Target, a bacterial HicA family toxin from a type II toxin-antitoxin system: MTRLPSPTGEEIIKALSKIGFQPVSQRGSHVKLRHVDGRTTIVPIHKGESIGKGLTAKILRDVDISKEEFLLLLSQ

Starting binder, a nanobody (VHH): QVQLQESGGGSVQAGGSLTLSCAASGYTDRLTAMGWFRQAPGKENEGVAAISLILDRPTYADSVKGRFTISRDNAKDTVYLRMNSLKPEDTAIYYCASWYVDTLTSTWYVYWGQGTQVTVSS

Predicted complex (target, then binder):
Amino acid sequence: MTRLPSPTGEEIIKALSKIGFQPVSQRGSHVKLRHVDGRTTIVPIHKGESIGKGLTAKILRDVDISKEEFLLLLSQ
Amino acid sequence: QVQLQESGGGSVQAGGSLTLSCAASGYTDRLTAMGWFRQAPGKENEGVAAISLILDRPTYADSVKGRFTISRDNAKDTVYLRMNSLKPEDTAIYYCASWYVDTLTSTWYVYWGQGTQVTVSS
């Protein structure tokens, strides 16, 4: 059984950057990411703090990738 | 630091083809992706195509799918954008960009070229 991970914001941004999401701006702790195909999301960064499961699921919906693909990106 | 230099821009008639290139130099080992963005007069900067340097996987804006192809050479320091079936609405300055994220320092870096003009006349 595969659980949804609890990554930090930095880990999410790194994972998404591997599939072409570009960081474009930051307002306070929130980093906006943009993909060339028009997908966007906002990821908060707080050093050492994990992103909650609800927000992680929202980010995955914003970027339209499966939990399985996301887990692979985190491990790479 | 990373420097990006575009080349290959120019003028063509609608239906024509051009190939852009972007050479990266400097500290390129940590880059995770490279891509192309464009800006037409009076419009916002928009994405065109990107390729993951980690996964070797291209992605495209809907407006260019099937007409444009992004690729890179085996040395991985140069990417190409082959543009076929060009339309007047493809007229823009095309910018190469590259980026990476450093999780140890919680920072991110984006590098831009100076841009190359593409003009498509009807």
């Amino acid at each position: 059984m595969t659980r949804l991970p609890s990554p930090t914001g930095e880990e999410i941004i790194k994972a998404l950057s591997k599939i072409g999401f570009q960081p474009v701006s930051q307002r306070g702790s929130h980093v906006k990411l943009r993909h060339v195909d028009g997908r966007t999301t906002i990821v908060p960064i707080h050093k050492g703090e994990s992103i909650g499961k609800g927000l992680t699921a929202k980010i995955l919906r914003d970027v339209d990738i499966s939990k399985e693909e996301f887990l692979l990106l985190l491990s790479q | 630091q990373v420097q990006l230099q575009e080349s290959g821009g120019g003028s063509v008639q609608a239906g024509g083809s051009l190939t852009l290139s972007c050479a990266a130099s400097g500290y390129t080992d940590r880059l995770t992706a490279m891509g192309w963005f464009r800006q037409a007069p009076g419009k916002e900067n928009e994405g065109v195509a990107a390729i993951s340097l980690i996964l070797d996987r291209p992605t495209y804006a809907d407006s260019v799918k099937g007409r444009f192809t992004i690729s890179r050479d085996n040395a991985k320091d140069t990417v190409y954008l082959r543009m076929n079936s060009l339309k007047p609405e493809d007229t823009a300055i095309y910018y190469c960009a590259s980026w990476y994220v450093d999780t140890l320092t919680s920072t991110w870096y984006v590098y831009w070229g100076q841009g190359t003009q593409v003009t498509v006349s009807s």

Residues are numbered sequentially along each chain, without an antibody numbering scheme. The target site takes in a helix running through Glu10, Lys14, Ser17 and Lys18, a loop and strand from Gly20 to Gln26, a patch around His35 and Val36, and a helical stretch bearing Glu69 and Leu73.

All structures and binding effects here are computed, not measured. Each step mutates the binder and compares the variant with the reference, the best design so far.

## Step 1: Val101, Ser106 and Trp108

Does the variant with p.Val101Asn, p.Ser106Gly and p.Trp108Tyr lose affinity for the target?

Prediction: Yes, affinity is lost. In CDR3, position 101 gives up its packing on target Ile13 and Lys14, and 106 its hydrogen bond to target Glu10. Trp108 lies against target Pro23, Ser25 and Val31, whereas tyrosine meets Ser17 in a shifted pose. No single mutation can be blamed, and none is kept.

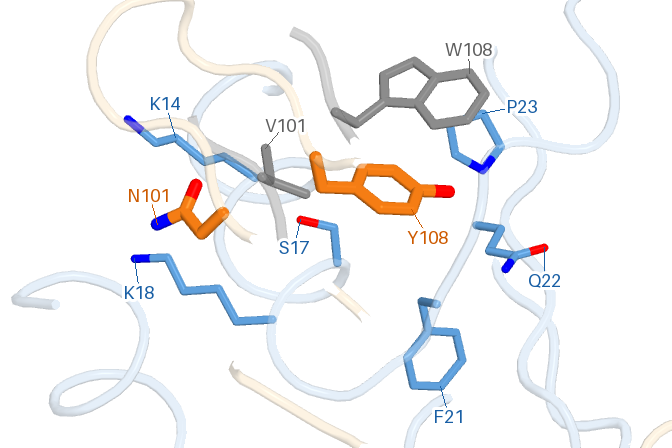
p.Trp108Tyr and p.Val101Asn near target Lys14, Ser17 and Pro23, with the old binder laid onto the new pose, old side chains gray, new ones orange and target residues blue. In every panel, a dashed line is a polar contact in that particular model; the discussion ignores those that don't recur across predictions.

## Step 2: Ser52, Val101 and Val110

Do p.Ser52Gly, p.Val101Ser and p.Val110Ile together raise, lower or preserve binding?

Prediction: They lower it sharply, and the variant cannot be placed reliably. Glycine lacks the hydroxyl that CDR2's Ser52 offers the backbone of target Lys18, serine is more polar than Val101, and isoleucine adds bulk beside target Gln22 and Pro23. Any of these could contribute. The reference stays.

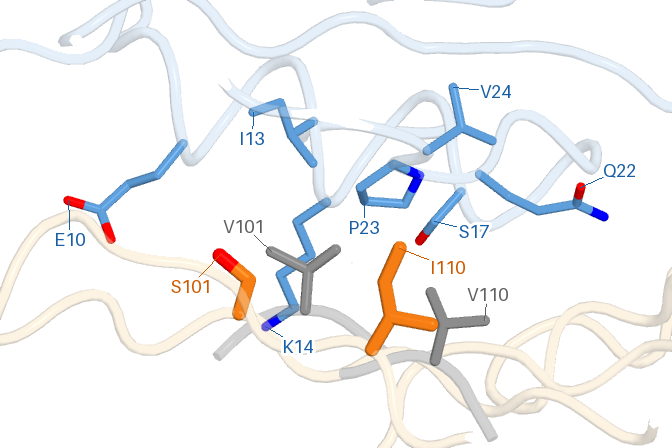
p.Val101Ser and p.Val110Ile with target Ile13, Lys14, Gln22 and Pro23.

## Step 3: Arg30, Ser106 and Trp108

If we swap in p.Arg30Ser, p.Ser106Gly and p.Trp108Tyr, does the binder hold on any differently?

Prediction: Yes, it loses hold. Neither residue at CDR1 position 30 makes lasting contact. Gly106 loses the bond to target Glu10, while Tyr108 settles on target Ser17 and Gln22 as the pose shifts. The resemblance to step 1 casts suspicion on the two shared mutations without separating them. All three are dropped.

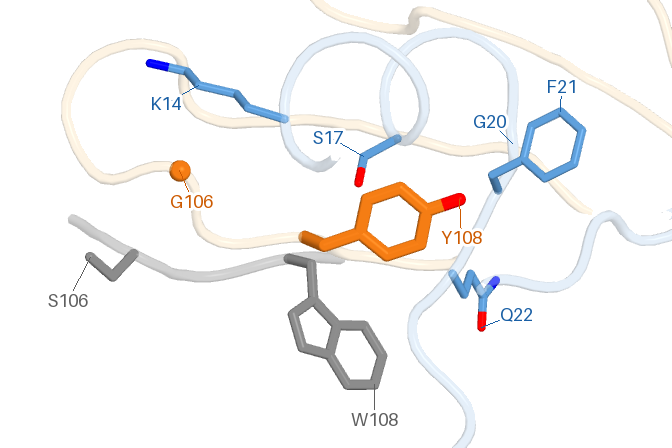
p.Trp108Tyr and p.Ser106Gly near target Lys14, Ser17 and Gln22, with the old binder laid onto the new pose.

## Step 4: Thr32

What binding outcome is expected from p.Thr32Asp?

Prediction: Likely improved relative to the reference. In CDR1, Thr32 only grazes target Ser17. Aspartate packs against target Lys14 and Ser17, forming a salt bridge with the first and a hydrogen bond with the second. A short acidic side chain seems well matched to this lysine-bearing helix, even though binder Trp108 loses its bond to target Gln26. This variant becomes the reference.

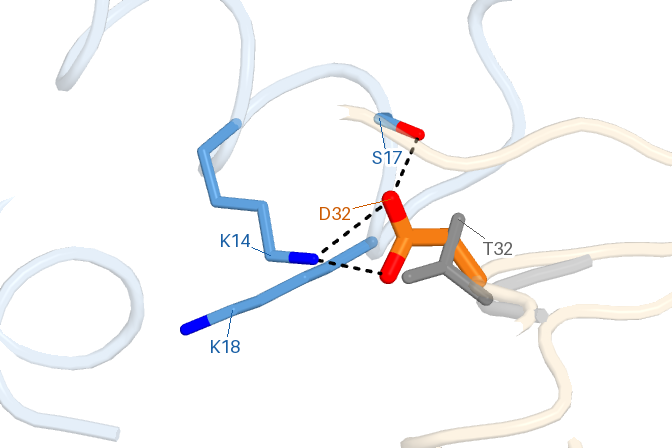
p.Thr32Asp with target Lys14, Ser17 and Lys18.

## Step 5: Trp108

Which binds more strongly, p.Trp108Val or the reference?

Prediction: The reference. Tryptophan covers target Pro23, Ser25 and Val31, but valine only brushes Ser17. The pose shifts, and binder Asp32 loses its salt bridge and hydrogen bond. The large ring may therefore help seat the whole binder, and it is retained.

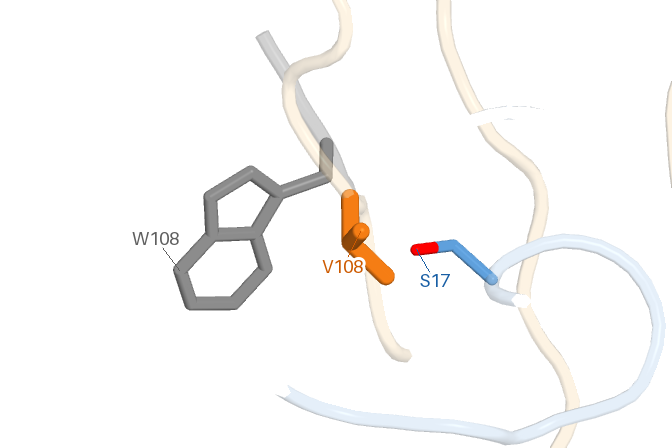
p.Trp108Val and target Ser17, with the old binder laid onto the new pose.

## Step 6: Leu55, Trp99 and Thr103

Does the variant with p.Leu55Trp, p.Trp99Leu and p.Thr103Asn lose affinity?

Prediction: Yes, heavily, and no dependable pose emerges. In the reference, CDR3's Trp99 lies along target Gly20 to Pro23 and hydrogen-bonds to the Phe21 backbone, which leucine's side chain cannot do. The variant also enlarges CDR2's lightly engaged Leu55 and replaces Thr103, which rests on target Glu10 and Lys14. The causes remain entangled, and the set is discarded.

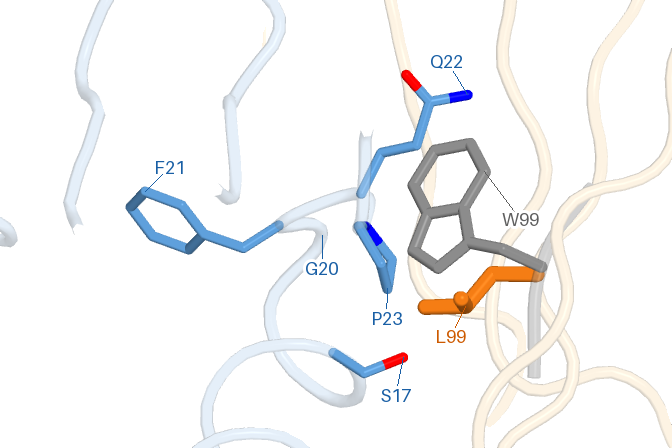
p.Trp99Leu near target Gly20 to Pro23, with the variant laid onto the earlier design's pose.

## Step 7: Asp32, Ala50 and Thr59

Do p.Asp32Trp, p.Ala50Val and p.Thr59His together raise, lower or preserve binding?

Prediction: They lower it greatly, leaving the binding geometry unresolved. Tryptophan removes the charge that pairs with target Lys14. In CDR2, larger residues replace Ala50, against target Val36, and Thr59, against target His35. Lost charge and crowding are both plausible explanations. The reference stands.

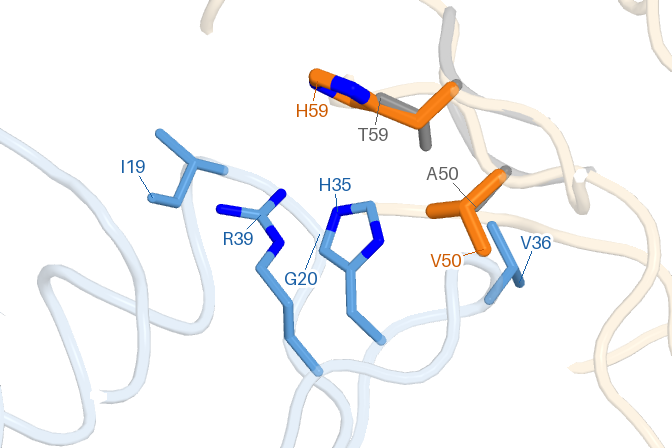
p.Thr59His and p.Ala50Val near target His35 and Val36, with the variant laid onto the earlier design's pose.

## Step 8: Trp99

If we swap in p.Trp99Ser, does the binder hold on any differently?

Prediction: Yes, its hold is far weaker. Serine scarcely reaches target Phe21, Gln22 and Pro23, and the hydrogen bond to the Phe21 backbone disappears. This lone mutation suggests that Trp99 is an anchor, supplying a broad surface and a hydrogen-bond donor in one side chain. Tryptophan stays.

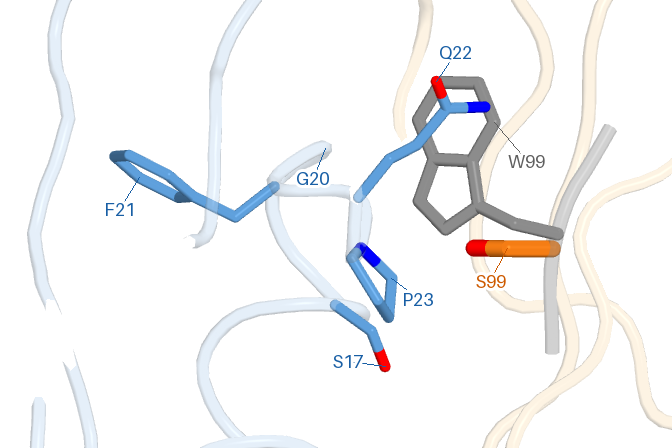
p.Trp99Ser with target Ser17 and Gly20 to Pro23.

## Step 9: Arg30

What binding outcome is expected from p.Arg30Phe?

Prediction: Likely comparable to the reference. Arg30 makes only glancing contact with target Lys14, and phenylalanine finds no lasting partner. An aromatic ring apparently has little to gain at this edge of the interface, so the mutation is not adopted.

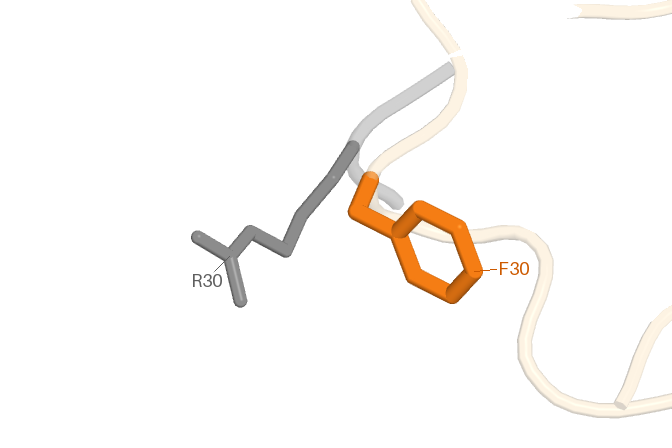
p.Arg30Phe, with no target residue close enough to draw.

## Step 10: Leu55, Val101 and Thr103

Which binds more strongly, the reference or the variant with p.Leu55Phe, p.Val101Tyr and p.Thr103Val?

Prediction: The variant appears stronger. Phe55 packs on hydrophobic target Ile19 and Leu73, which leucine only skims. Tyr101 keeps valine's contacts with target Ile13 and Lys14, including a backbone hydrogen bond to Lys14, and trades Ser17 for Glu10. Val103 rests on target Glu10 and Lys14 as threonine does. Fuller packing may explain the gain, but the credit belongs to the set, which becomes the reference.

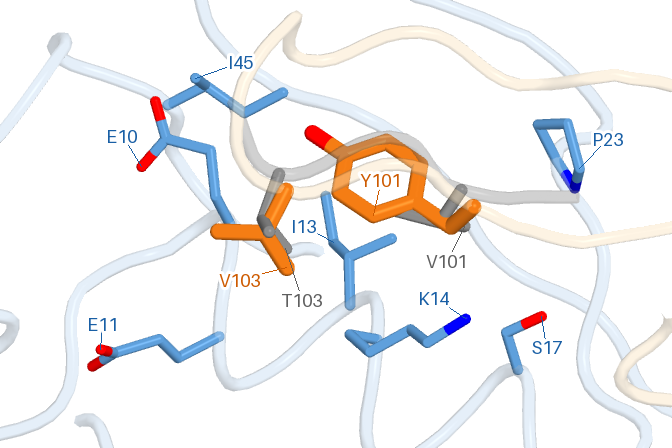
p.Val101Tyr and p.Thr103Val with target Glu10, Ile13 and Lys14.

## Step 11: Asp32, Tyr101 and Val103

Does the variant with p.Asp32Val, p.Tyr101Val and p.Val103Thr lose affinity?

Prediction: Yes, affinity falls. Val32 still touches target Ser17 and Lys18 but cannot form aspartate's salt bridge or hydrogen bond. Val101 no longer reaches target Glu10, while position 103 keeps its partners. The result agrees with steps 4 and 10 without apportioning the loss, and the reference is unchanged.

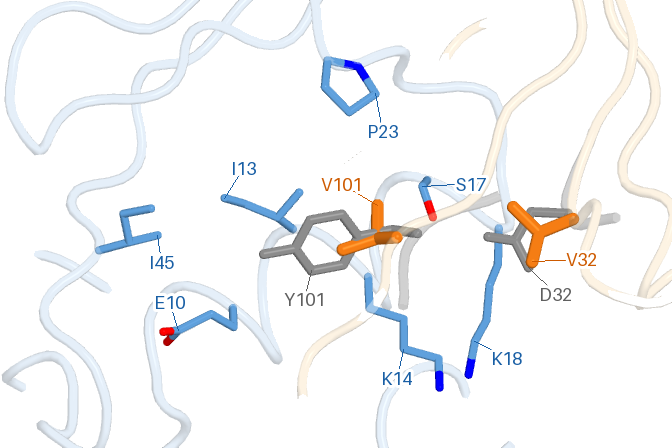
p.Tyr101Val and p.Asp32Val with target Glu10, Lys14, Ser17 and Lys18.

## Step 12: Ile54

Does p.Ile54Lys raise, lower or preserve binding?

Prediction: It roughly preserves it. CDR2's Ile54 leans on target Lys18, whereas lysine makes no persistent contact, and binder Ser52 picks up packing on target Ile19. The isoleucine contact seems dispensable or easily offset. With no clear gain, Ile54 remains.

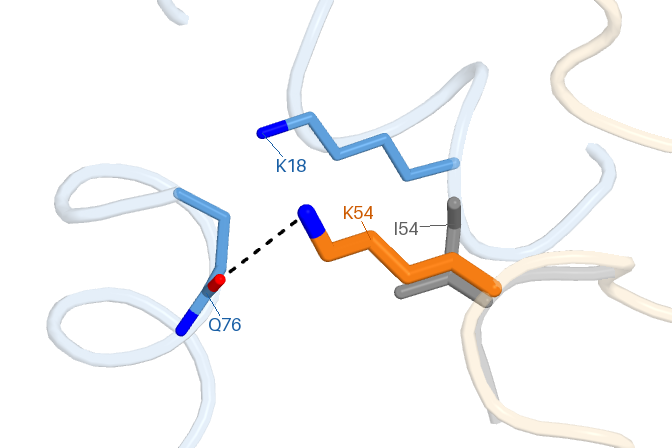
p.Ile54Lys with target Lys18 and Gln76.

## Step 13: Ser52

If we swap in p.Ser52Val, does the binder hold on any differently?

Prediction: Yes, it loses much of its hold. Valine packs on target Ile19 but has no hydroxyl to bond with the backbone of target Lys18. That hydrogen bond probably matters more than the added hydrophobic contact, a reading that also fits the glycine variant in step 2. Serine is kept.

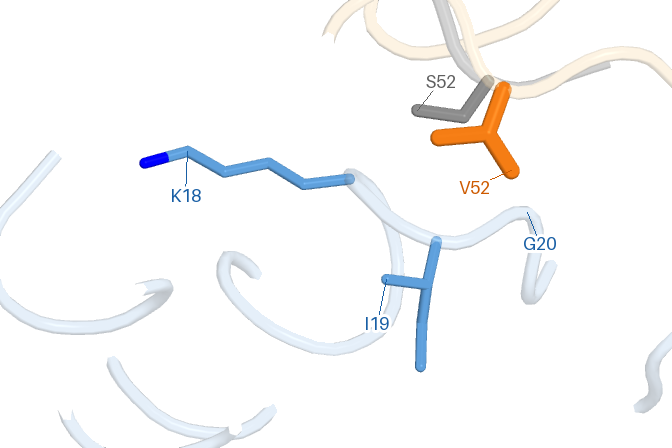
p.Ser52Val with target Lys18, Ile19 and Gly20.

## Step 14: Tyr101

What binding outcome is expected from p.Tyr101His?

Prediction: Likely impaired relative to the reference. Histidine preserves the packing on target Ile13 and Lys14 and the backbone hydrogen bond, but loses target Glu10. Binder framework residue Phe37 also parts from target Gln22. Since valine likewise misses Glu10, tyrosine's longer reach along the helix may be what counts. Tyr101 stays.

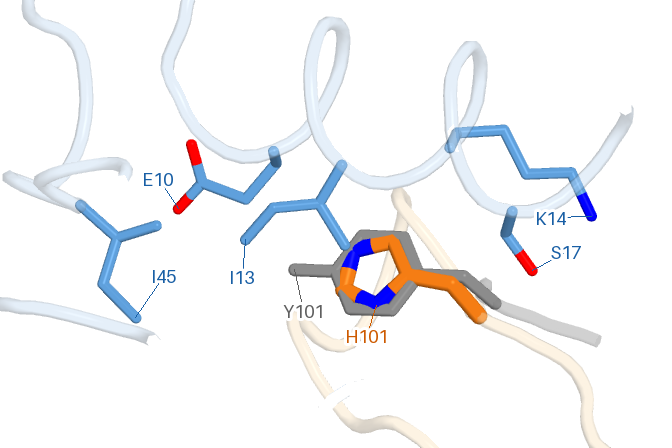
p.Tyr101His with target Glu10, Ile13 and Lys14.

## Step 15: Thr59

Which binds more strongly, p.Thr59Gln or the reference?

Prediction: Neither; they look equivalent. Both side chains rest against target His35, and glutamine's extra length brings no new partner. The position appears to accept either neutral polar residue, and threonine is carried forward.

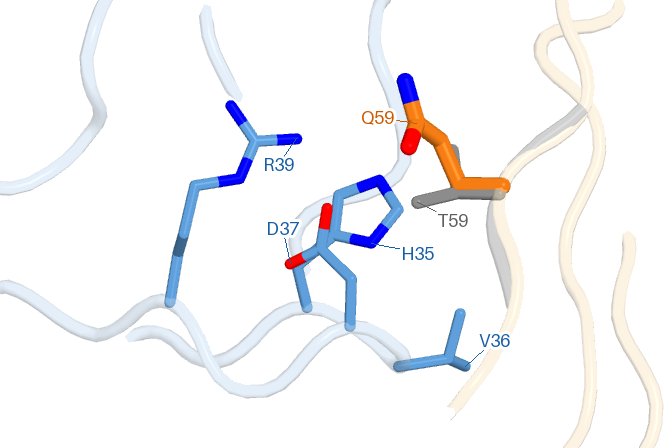
p.Thr59Gln with target His35, Val36 and Asp37.

## Step 16: Trp108

Does the p.Trp108Ile variant lose affinity?

Prediction: No, affinity is about preserved. In this reference, tryptophan touches target Ile13, Ser17, Gln22, Pro23 and Leu33. Isoleucine packs on target Pro23 and Val31, while binder Ser52, Phe55 and Trp99 gain contacts that may compensate. A ring is thus not always required here, though valine fares worse on an earlier background. Trp108 remains.

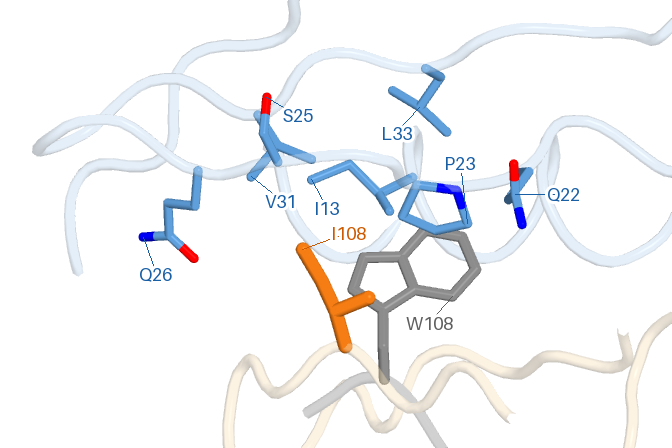
p.Trp108Ile with target Ile13, Pro23, Val31 and Leu33.

## Step 17: Val110

Does p.Val110Thr raise, lower or preserve binding?

Prediction: It raises it. CDR3's Val110 has no stable contact by now, and threonine only brushes target Gln22 and Pro23, so the benefit may be indirect. Binder Trp108 leaves target Ile13 and Ser17, packs on Ser25 and hydrogen-bonds to the Pro23 backbone. Binder Phe55 also gains target Lys18. This variant becomes the reference.

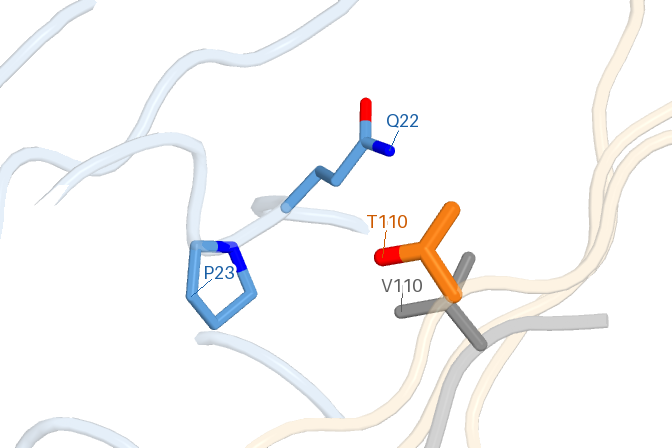
p.Val110Thr with target Gln22 and Pro23.

## Step 18: Trp108

If we swap in p.Trp108Leu, does the binder hold on any differently?

Prediction: Yes, its grip weakens greatly. Leucine retains only target Pro23, giving up the hydrogen bond to its backbone and the packing on Ser25, Gln26 and Val31. Binder Thr59 also loses target Val36 and Asp37. The contrast with isoleucine may reflect side-chain shape, or a reference in which tryptophan now contributes more. The mutation is dropped.

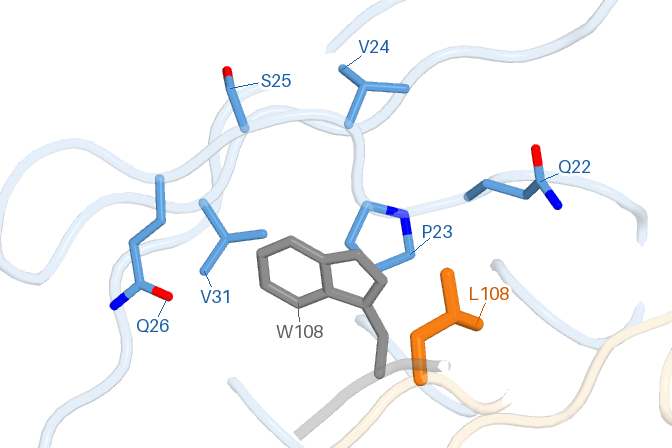
p.Trp108Leu with target Pro23, Ser25, Gln26 and Val31.

## Step 19: Arg30

What binding outcome is expected from p.Arg30Glu?

Prediction: Likely impaired relative to the reference. Glutamate, like arginine, hardly meets target Lys14 and forms no salt bridge. Farther away, binder Trp108 slips back toward target Ile13 and Ser17, losing its bond to the Pro23 backbone. The local contacts do not explain this shift. Arg30 is retained.

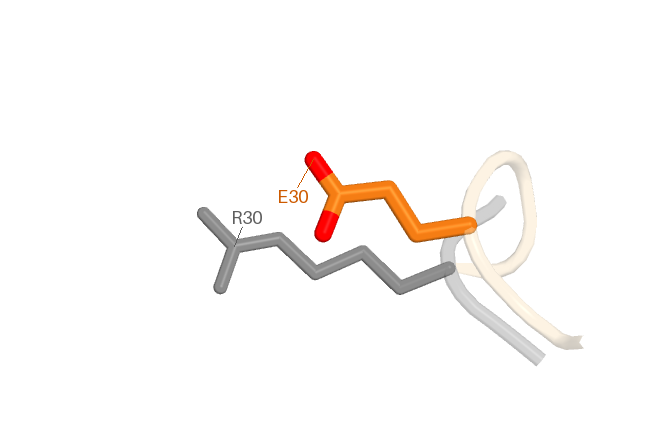
p.Arg30Glu, with no target residue close enough to draw.

## The resulting binder

The best design overall comes from step 17: QVQLQESGGGSVQAGGSLTLSCAASGYTDRLDAMGWFRQAPGKENEGVAAISLIFDRPTYADSVKGRFTISRDNAKDTVYLRMNSLKPEDTAIYYCASWYYDVLTSTWYTYWGQGTQVTVSS

It carries p.Thr32Asp, p.Leu55Phe, p.Val101Tyr, p.Thr103Val and p.Val110Thr. It is predicted to bind far better than the starting nanobody, with a confidently modelled interface.

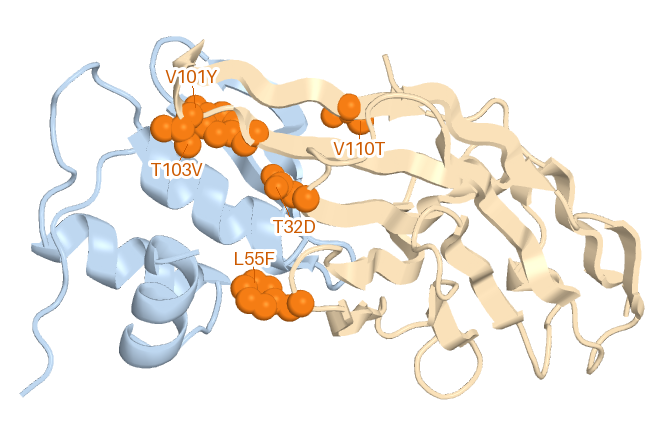
The whole final complex, with the target pale blue, the binder pale orange and side chains that differ from the start shown as orange spheres.

## What this target wants

The predictions favor residues that meet the target's exposed backbone: tryptophan at binder position 99 for target Phe21, serine at 52 for target Lys18, and tryptophan at 108 for target Pro23, with packing across the neighbouring strands. Threonine at 110 seems to support that last arrangement.

Along the target's first helix, they favor aspartate at binder position 32 to pair with Lys14 and Ser17, and tyrosine at 101 to span Glu10, Ile13 and Lys14. Phe55, on the target's hydrophobic Ile19 and Leu73, and Val103 are supported only as part of a set. Binder Ser106 and Arg57 bond to target Glu10 and Glu69 respectively, though neither is tested alone.

The substitutions to avoid, by these predictions, are serine at binder position 99, valine at 52, histidine at 101, valine or leucine at 108, and glutamate at 30. Phe30, Lys54, Gln59 and Ile108 appear tolerated on the backgrounds tried but bring no gain. Charge and hydrophobic bulk seem to help where they reach a matching partner and leave the backbone hydrogen bonds intact.